User: The target is a bacterial L-rhamnose mutarotase: MSLEVVAFKMQLNPGQSAEYKRRHDDIWPELSQALRDAGVIDYSIHLDDETNTLFAVMKRKTNHGLDELSNTDLMQRWWAHMADIMQTNPDNVPISTPLTNLFEL

The starting nanobody is: QVQLQESGGGLVQPGGSLRLSCAASGFTLSTYTMSWVRQAPGEGREWVSGIYPPFGGTDYADSVKGRFTIARDNVKNTLYLLMDSLKSDDTAVYYCAKILTTEGYRDLSRIDSWGQGTQVTVSS

Folding the sequences together gives this model.
């Protein structure tokens, strides 16, 4: 099984860190399962409080199913659920920028 | 070095089908917004379709919706455009494009890298 680690950044609206955490602590079980079924192995999201920048790091199968997941009603409902507290495109998908992988132990 | 190489173009009759391919090297295709853009002779560039991270949502120009399908093979690091029900208006050079951020993914000014293009000709 071939695995890859990807990282990207997103932008949280000011003052929303506690709410962001609460919503993810209450992540829908169906969404959590769908991410694992799509091939996500590990996924963590970290906040730089000074800039409100969210840093996400994800380990996943190289033949992951995330492209297909993004077109589901489930994923679109989650994005809509989160859109009021972060920067998104008009379709509620979070604005994201990939980060360069420089080192893995 | 980032490289994008399109292939699969050709001459086809109206109503026909083609599959375009874009082989990517120098970056992991699944981490970026990827688009197909086309340019008809004497025309400006037209955004056709996009697929975007982190979870690969897809979108299409109204002129191709329902006829074209964007896809990618993450193992082969290759982007595809499946074109069905081709019309003479689809005649163009088709380019594969890499975009740095998901903001404004239809905006051609956001394109970081282009391929050389592949010619699609639909003749009646």

How does it sit on the target?

Reply: All structures and binding outcomes here are computer predictions, not measurements. Numbering runs sequentially along each chain, not by an antibody scheme.

CDR2 forms the centre of the interface. Its F55 fills a largely hydrophobic pocket lined by target L35, Y43, M58, L66, M75 and W79, while P54 rests against target F8 and Y52 hydrogen-bonds to target D91. In CDR3, T101 and T102 hydrogen-bond along the target loop from N89 to T97. Framework R72 adds a salt bridge with target D67.

User: What do Y52K, P54N and T102W do together?

Reply: Predicted binding is reduced, so the starting design stays as the template for further mutations. The variant has no reliable placement. It replaces the tyrosine that reaches target D91, the proline against target F8 and a small residue bonded to the target loop, and any of these could matter.

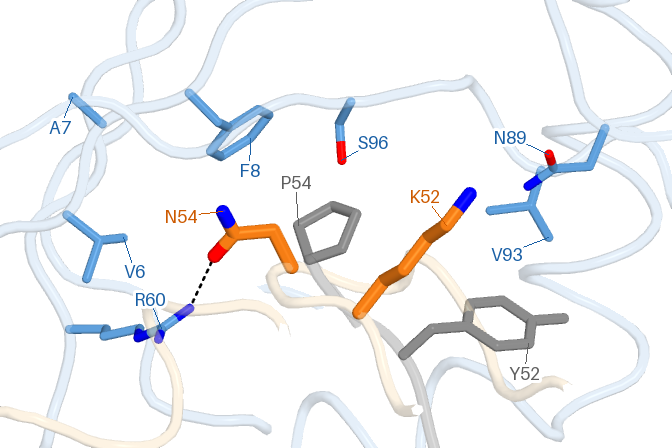
P54N and Y52K are shown near target F8, R60, N89 and V93, with old side chains gray, new ones orange and target residues blue. In every panel, a dashed line is a polar contact in that particular model; the text follows the consensus of the predictions, so the two can differ.

User: What about Y105R?

Reply: Predicted binding is essentially unchanged, and the template stays. The tyrosine only grazes target D91, whereas arginine forms a salt bridge with it and lies against target N89 and V93. Losses elsewhere may offset this: binder G56 gives up its hydrogen bond to target S70, and binder V75 leaves target N63.

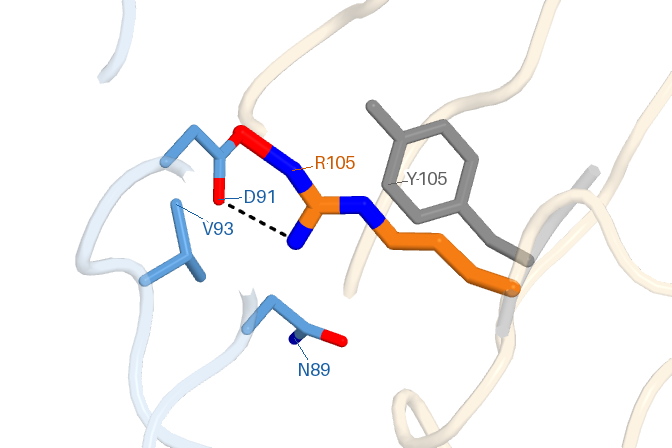
Y105R is shown with target N89, D91 and V93.

User: And I51Y with G56Y?

Reply: This variant is expected to be a weaker binder. In the template, I51 hardly reaches target D67, and the G56 backbone bonds to target S70. The new contacts are uncertain, but a bulky ring may fit poorly where glycine brings the loop close to the target.

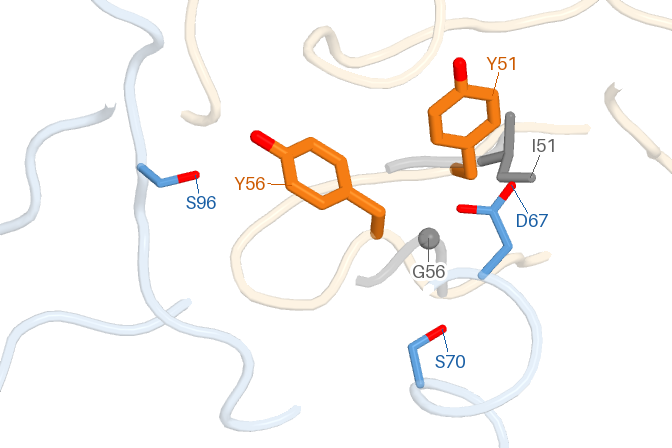
G56Y and I51Y are laid onto the earlier design's pose, near target D67, S70 and S96.

User: How does Y52F fare?

Reply: It reduces predicted binding. Phenylalanine keeps the ring that meets target V93 but lacks the hydroxyl that bonds to target D91. That suggests a polar tip matters here, although the variant cannot be placed reliably.

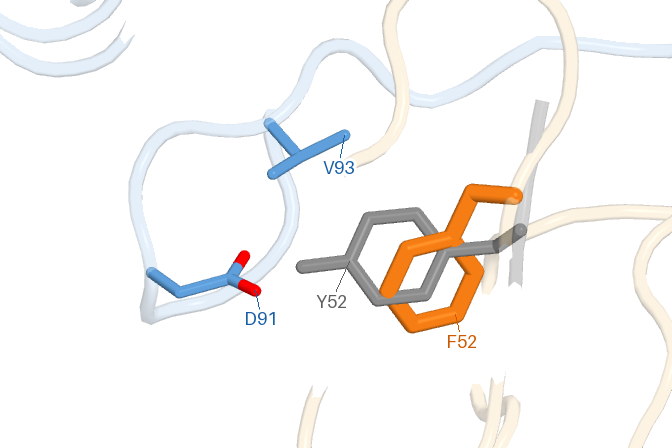
Y52F is shown beside target D91 and V93.

User: What happens with T31I, Y52R and G57P?

Reply: Predicted binding is greatly improved, and this becomes the template. Binder R52 still lies against target V93, but now forms a salt bridge with D91 and a hydrogen bond to N89, so its positive charge suits this polar, acidic patch. P57 trades glycine's backbone bond to target S70 for contact with target S70, W79 and V93. I31 touches target V6, as threonine does. The mutations arrive together, so none can take sole credit.

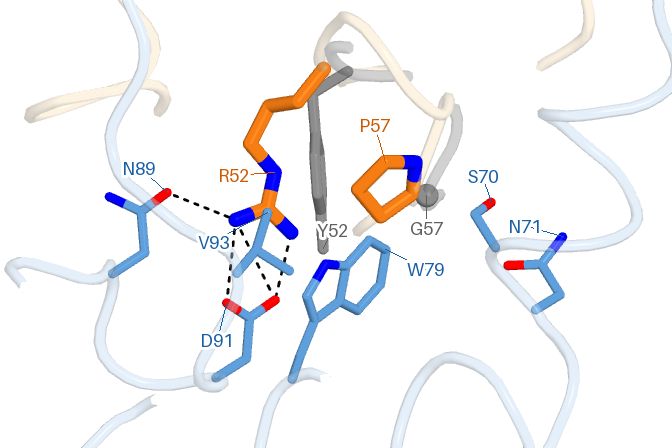
G57P and Y52R are shown with target S70, W79, N89, D91 and V93.

User: What about Y32H, P54E and L100K?

Reply: Predicted binding is sharply reduced, with no dependable model of the complex. In the template, Y32 meets target P98, L100 skims target T97 and P98, and P54 touches target F8 while its backbone bonds to target R60. Charges may suit these largely nonpolar side-chain contacts poorly, and losing proline may loosen CDR2.

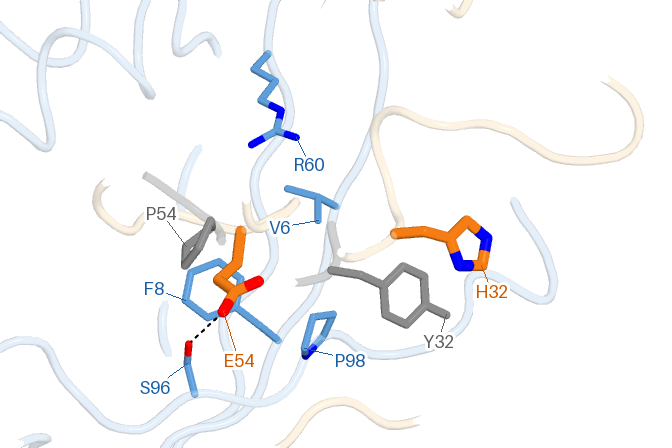
P54E and Y32H are shown near target F8, R60 and P98.

User: And S30D, T101E and Y105F?

Reply: A much weaker binder is expected. D30 turns a hydrogen bond with target R60 into a salt bridge, but also sits near the like charge of target E4. E101 loses threonine's bonds to target S96 and T97. F105 leaves target N89, and binder R52 and T102 lose their bonds to that residue too.

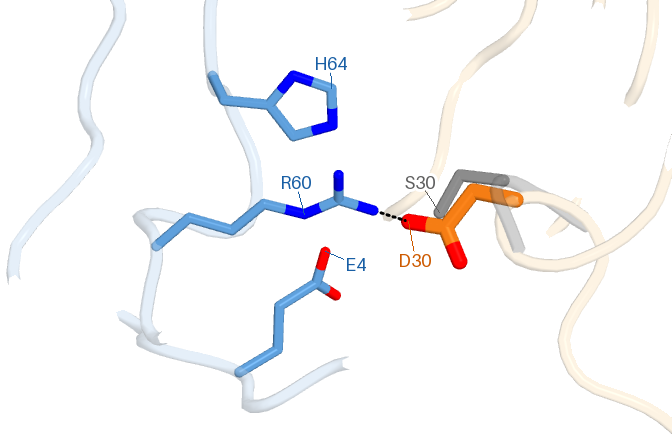
S30D is shown with target E4, R60 and H64.

User: What does P57L do?

Reply: Predicted binding is reduced. Leucine keeps proline's contact with target S70 but loses W79 and V93. Binder F55 also slips from target Y43, and binder R52 and Y105 from target N89. Proline's compact ring may hold the loop in a shape that serves its neighbours.

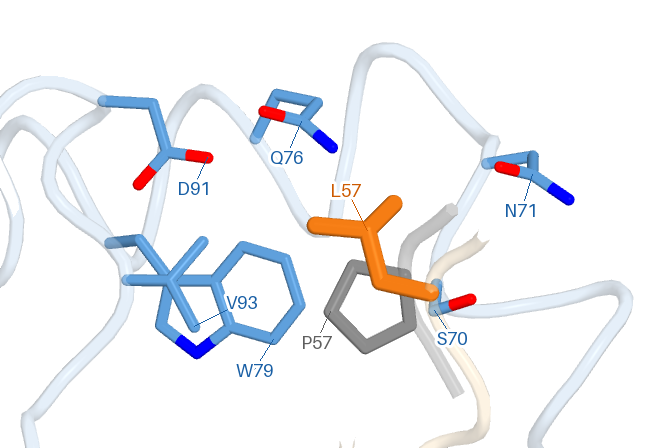
P57L is shown near target S70, W79 and V93.

User: How about L100V with T102S?

Reply: This is expected to be a stronger binder, and it becomes the template. S102 keeps threonine's hydrogen bonds to target N89 and S96, while V100, like leucine, only brushes the target loop. Binder I31 gains contact with target P98. Smaller side chains may let CDR3 settle more easily, but the contacts explain little.

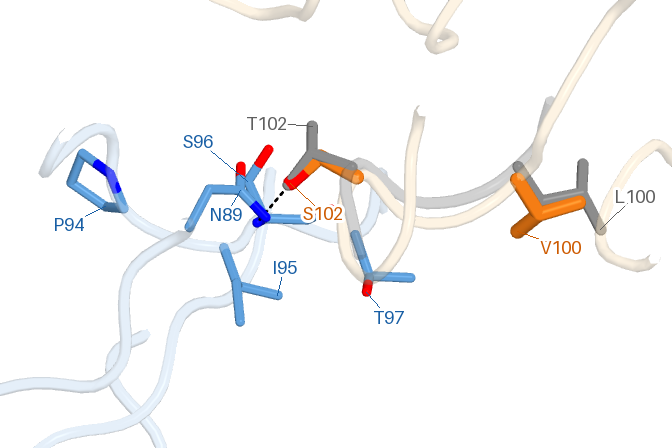
T102S and L100V are shown with target N89, I95, S96 and T97.

User: And F55M with P57I?

Reply: The pair reduces predicted binding. M55 keeps the backbone bonds and picks up target L69, but loses target L35, Y43 and M58, suggesting that it fills the pocket less fully than a ring. I57 retains proline's partners, adding target N71 and a backbone bond to S70. Elsewhere, binder R52 and N74 lose their bonds to target N89 and H64, respectively.

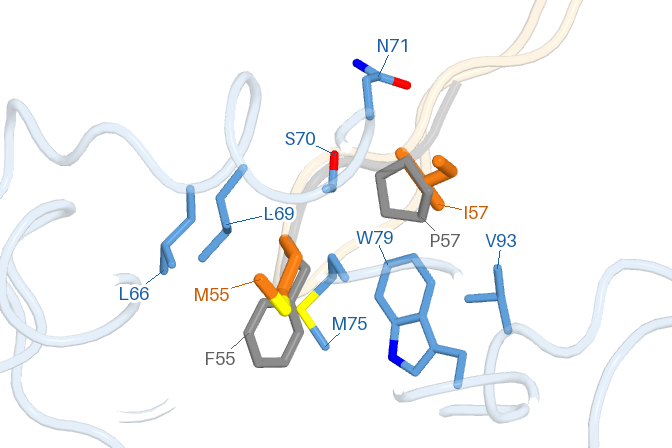
F55M and P57I are shown among target L66, L69, S70, M75 and W79.

User: What comes of F55L, P57D and T101M?

Reply: Predicted binding is greatly reduced. No trustworthy pose emerges, so the reasons are inferred. Leucine offers the pocket less surface, aspartate puts a charge where proline meets target W79 and V93, and methionine lacks threonine's hydroxyl for bonding to the target loop.

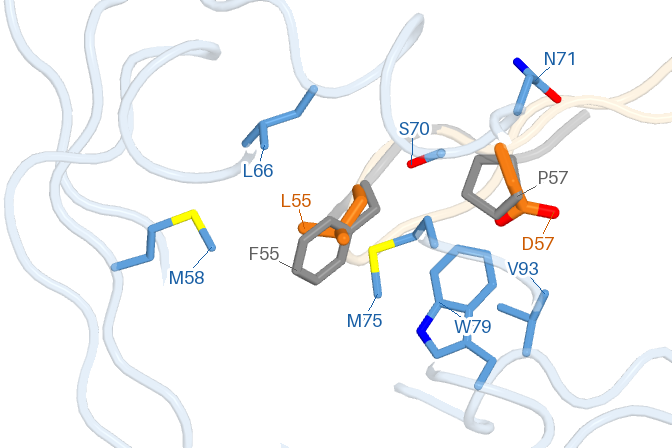
F55L and P57D are shown near target M58, L66, W79 and V93.

User: What about Y105A?

Reply: It is expected to be a far weaker binder. Alanine loses the tyrosine's contact with target N89. Binder R52 also lets go of target N89 and V93, and binder T101 loses its bond to target S96. New contacts elsewhere, such as binder S30 with target R60, do not compensate. The large side chain probably braces this part of the interface.

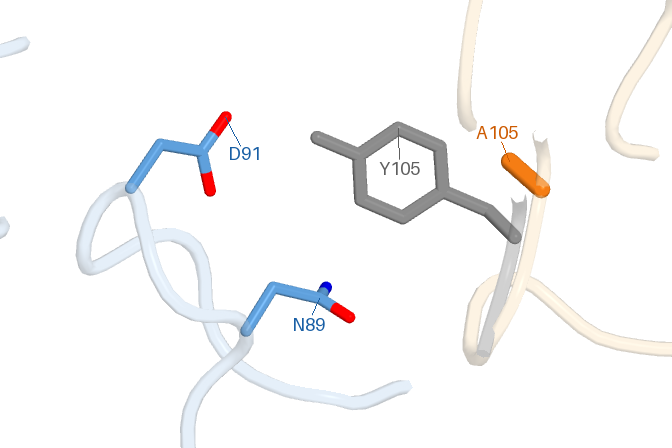
Y105A is shown with target N89 and D91.

User: And F55K, V100E and Y105G?

Reply: Predicted binding is strongly reduced, and the variant's position on the target is unclear. Lysine would bring a charge into the hydrophobic pocket, glutamate would put another near target P98, and glycine removes the ring beside target N89. Their effects cannot be separated.

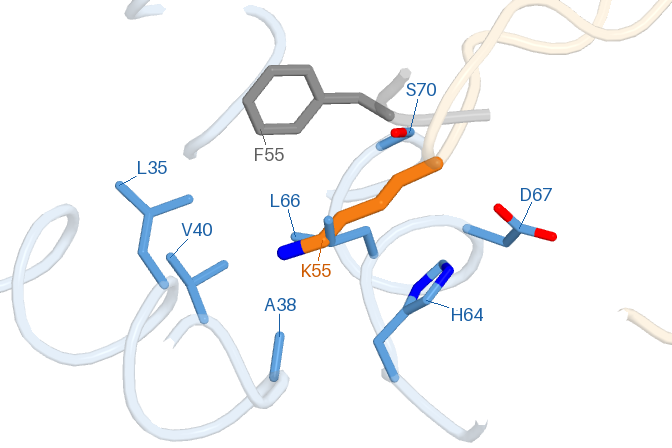
F55K is laid onto the earlier design's pose, near target L35, L66, D67 and S70.

User: How do S102G and Y105T fare?

Reply: The prediction is a much weaker binder. G102 loses serine's bonds to target N89 and S96, even those made through the backbone, perhaps because glycine makes the loop more flexible. T105 makes no lasting contact. Binder R52 loses its bond to target N89, and binder P53 and T101 lose theirs to target S96.

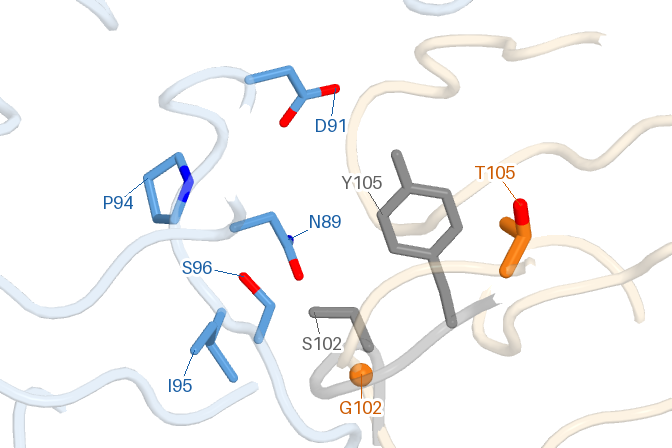
S102G and Y105T are shown with target N89, D91, I95 and S96.

User: What if S102G comes with S30Y?

Reply: Predicted binding is again greatly reduced, this time without a reliable pose. Binder S30 only skirts target E4 and R60, where tyrosine might be crowded. Losing the well-bonded S102 is a plausible cause too, though neither pairing isolates it.

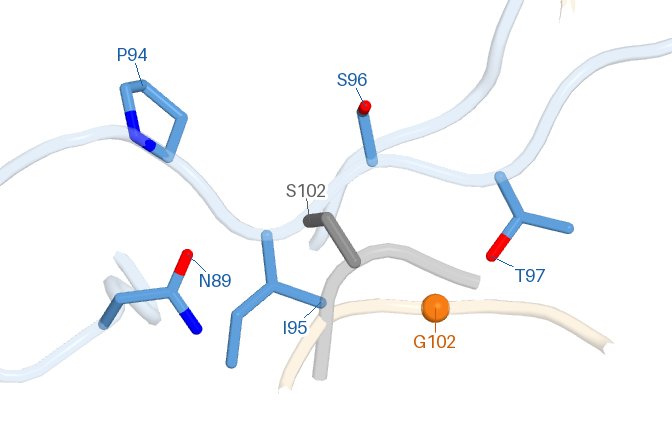
S102G is laid onto the earlier design's pose, beside target N89, S96 and T97.

User: What does I99T do?

Reply: Predicted binding is improved, and the variant becomes the template. Neither side chain has a lasting target contact, so the effect is presumably indirect, perhaps through the shape of CDR3. Binder T58 gains a hydrogen bond to target N71 and binder V100 settles against target P98, although binder T101 loses its bond to target S96.

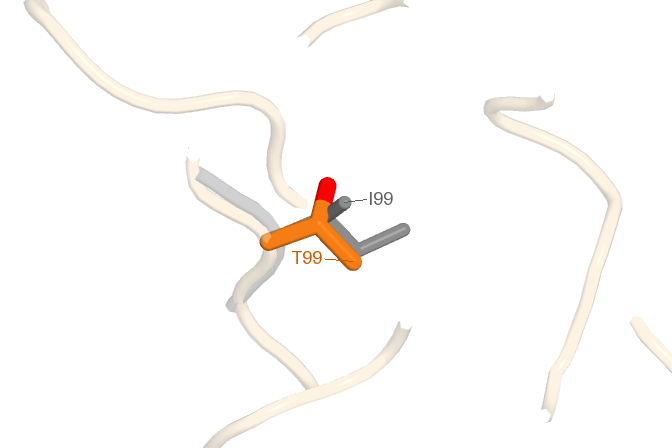
I99T is shown with no target residue close enough to be drawn.

User: And I51Y alone?

Reply: Predicted binding is about the same, so the template keeps I51. Either residue just brushes target D67, though with tyrosine, binder T58 and N74 lose their bonds to target N71 and H64. This tolerance points to G56Y as the likelier problem in the earlier pair, but the templates differ.

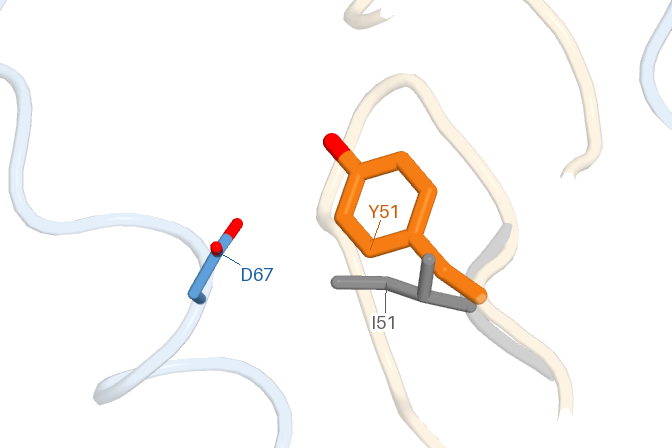
I51Y is shown beside target D67.

User: Which design comes out best overall?

Reply: The one carrying T31I, Y52R, G57P, I99T, L100V and T102S, which has a confidently modelled interface and is expected to be a far stronger binder than the start: QVQLQESGGGLVQPGGSLRLSCAASGFTLSIYTMSWVRQAPGEGREWVSGIRPPFGPTDYADSVKGRFTIARDNVKNTLYLLMDSLKSDDTAVYYCAKTVTSEGYRDLSRIDSWGQGTQVTVSS

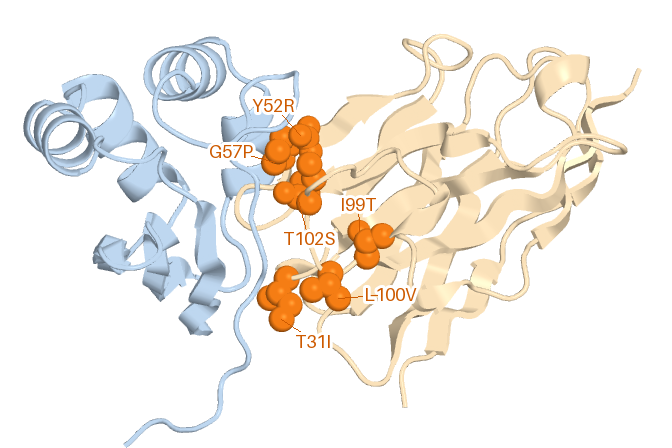
The whole final complex is shown with the target pale blue, the binder pale orange and side chains that differ from the start as orange spheres.

User: What does this target want from a binder?

Reply: In CDR2, the predictions favor phenylalanine at 55 to fill the hydrophobic pocket, with P54 against target F8 and P57 against target W79 and V93. At 52 they favor a polar tip that reaches target D91, with arginine in the best design also bonding to target N89.

In CDR3, they favor small hydroxyl-bearing residues at 101 and 102 along the target loop, threonine at 99 behind the interface, and a large side chain at 105. Tyrosine serves there, and arginine is tolerated in the starting design.

Single mutations argue against removing the polar tip at 52, putting leucine at 57 or cutting 105 down to alanine. With less certainty, combined mutations argue against replacing F55, adding bulk at 56 or 102, using glycine at 102, and placing charges at 54, 57, 100 or 101.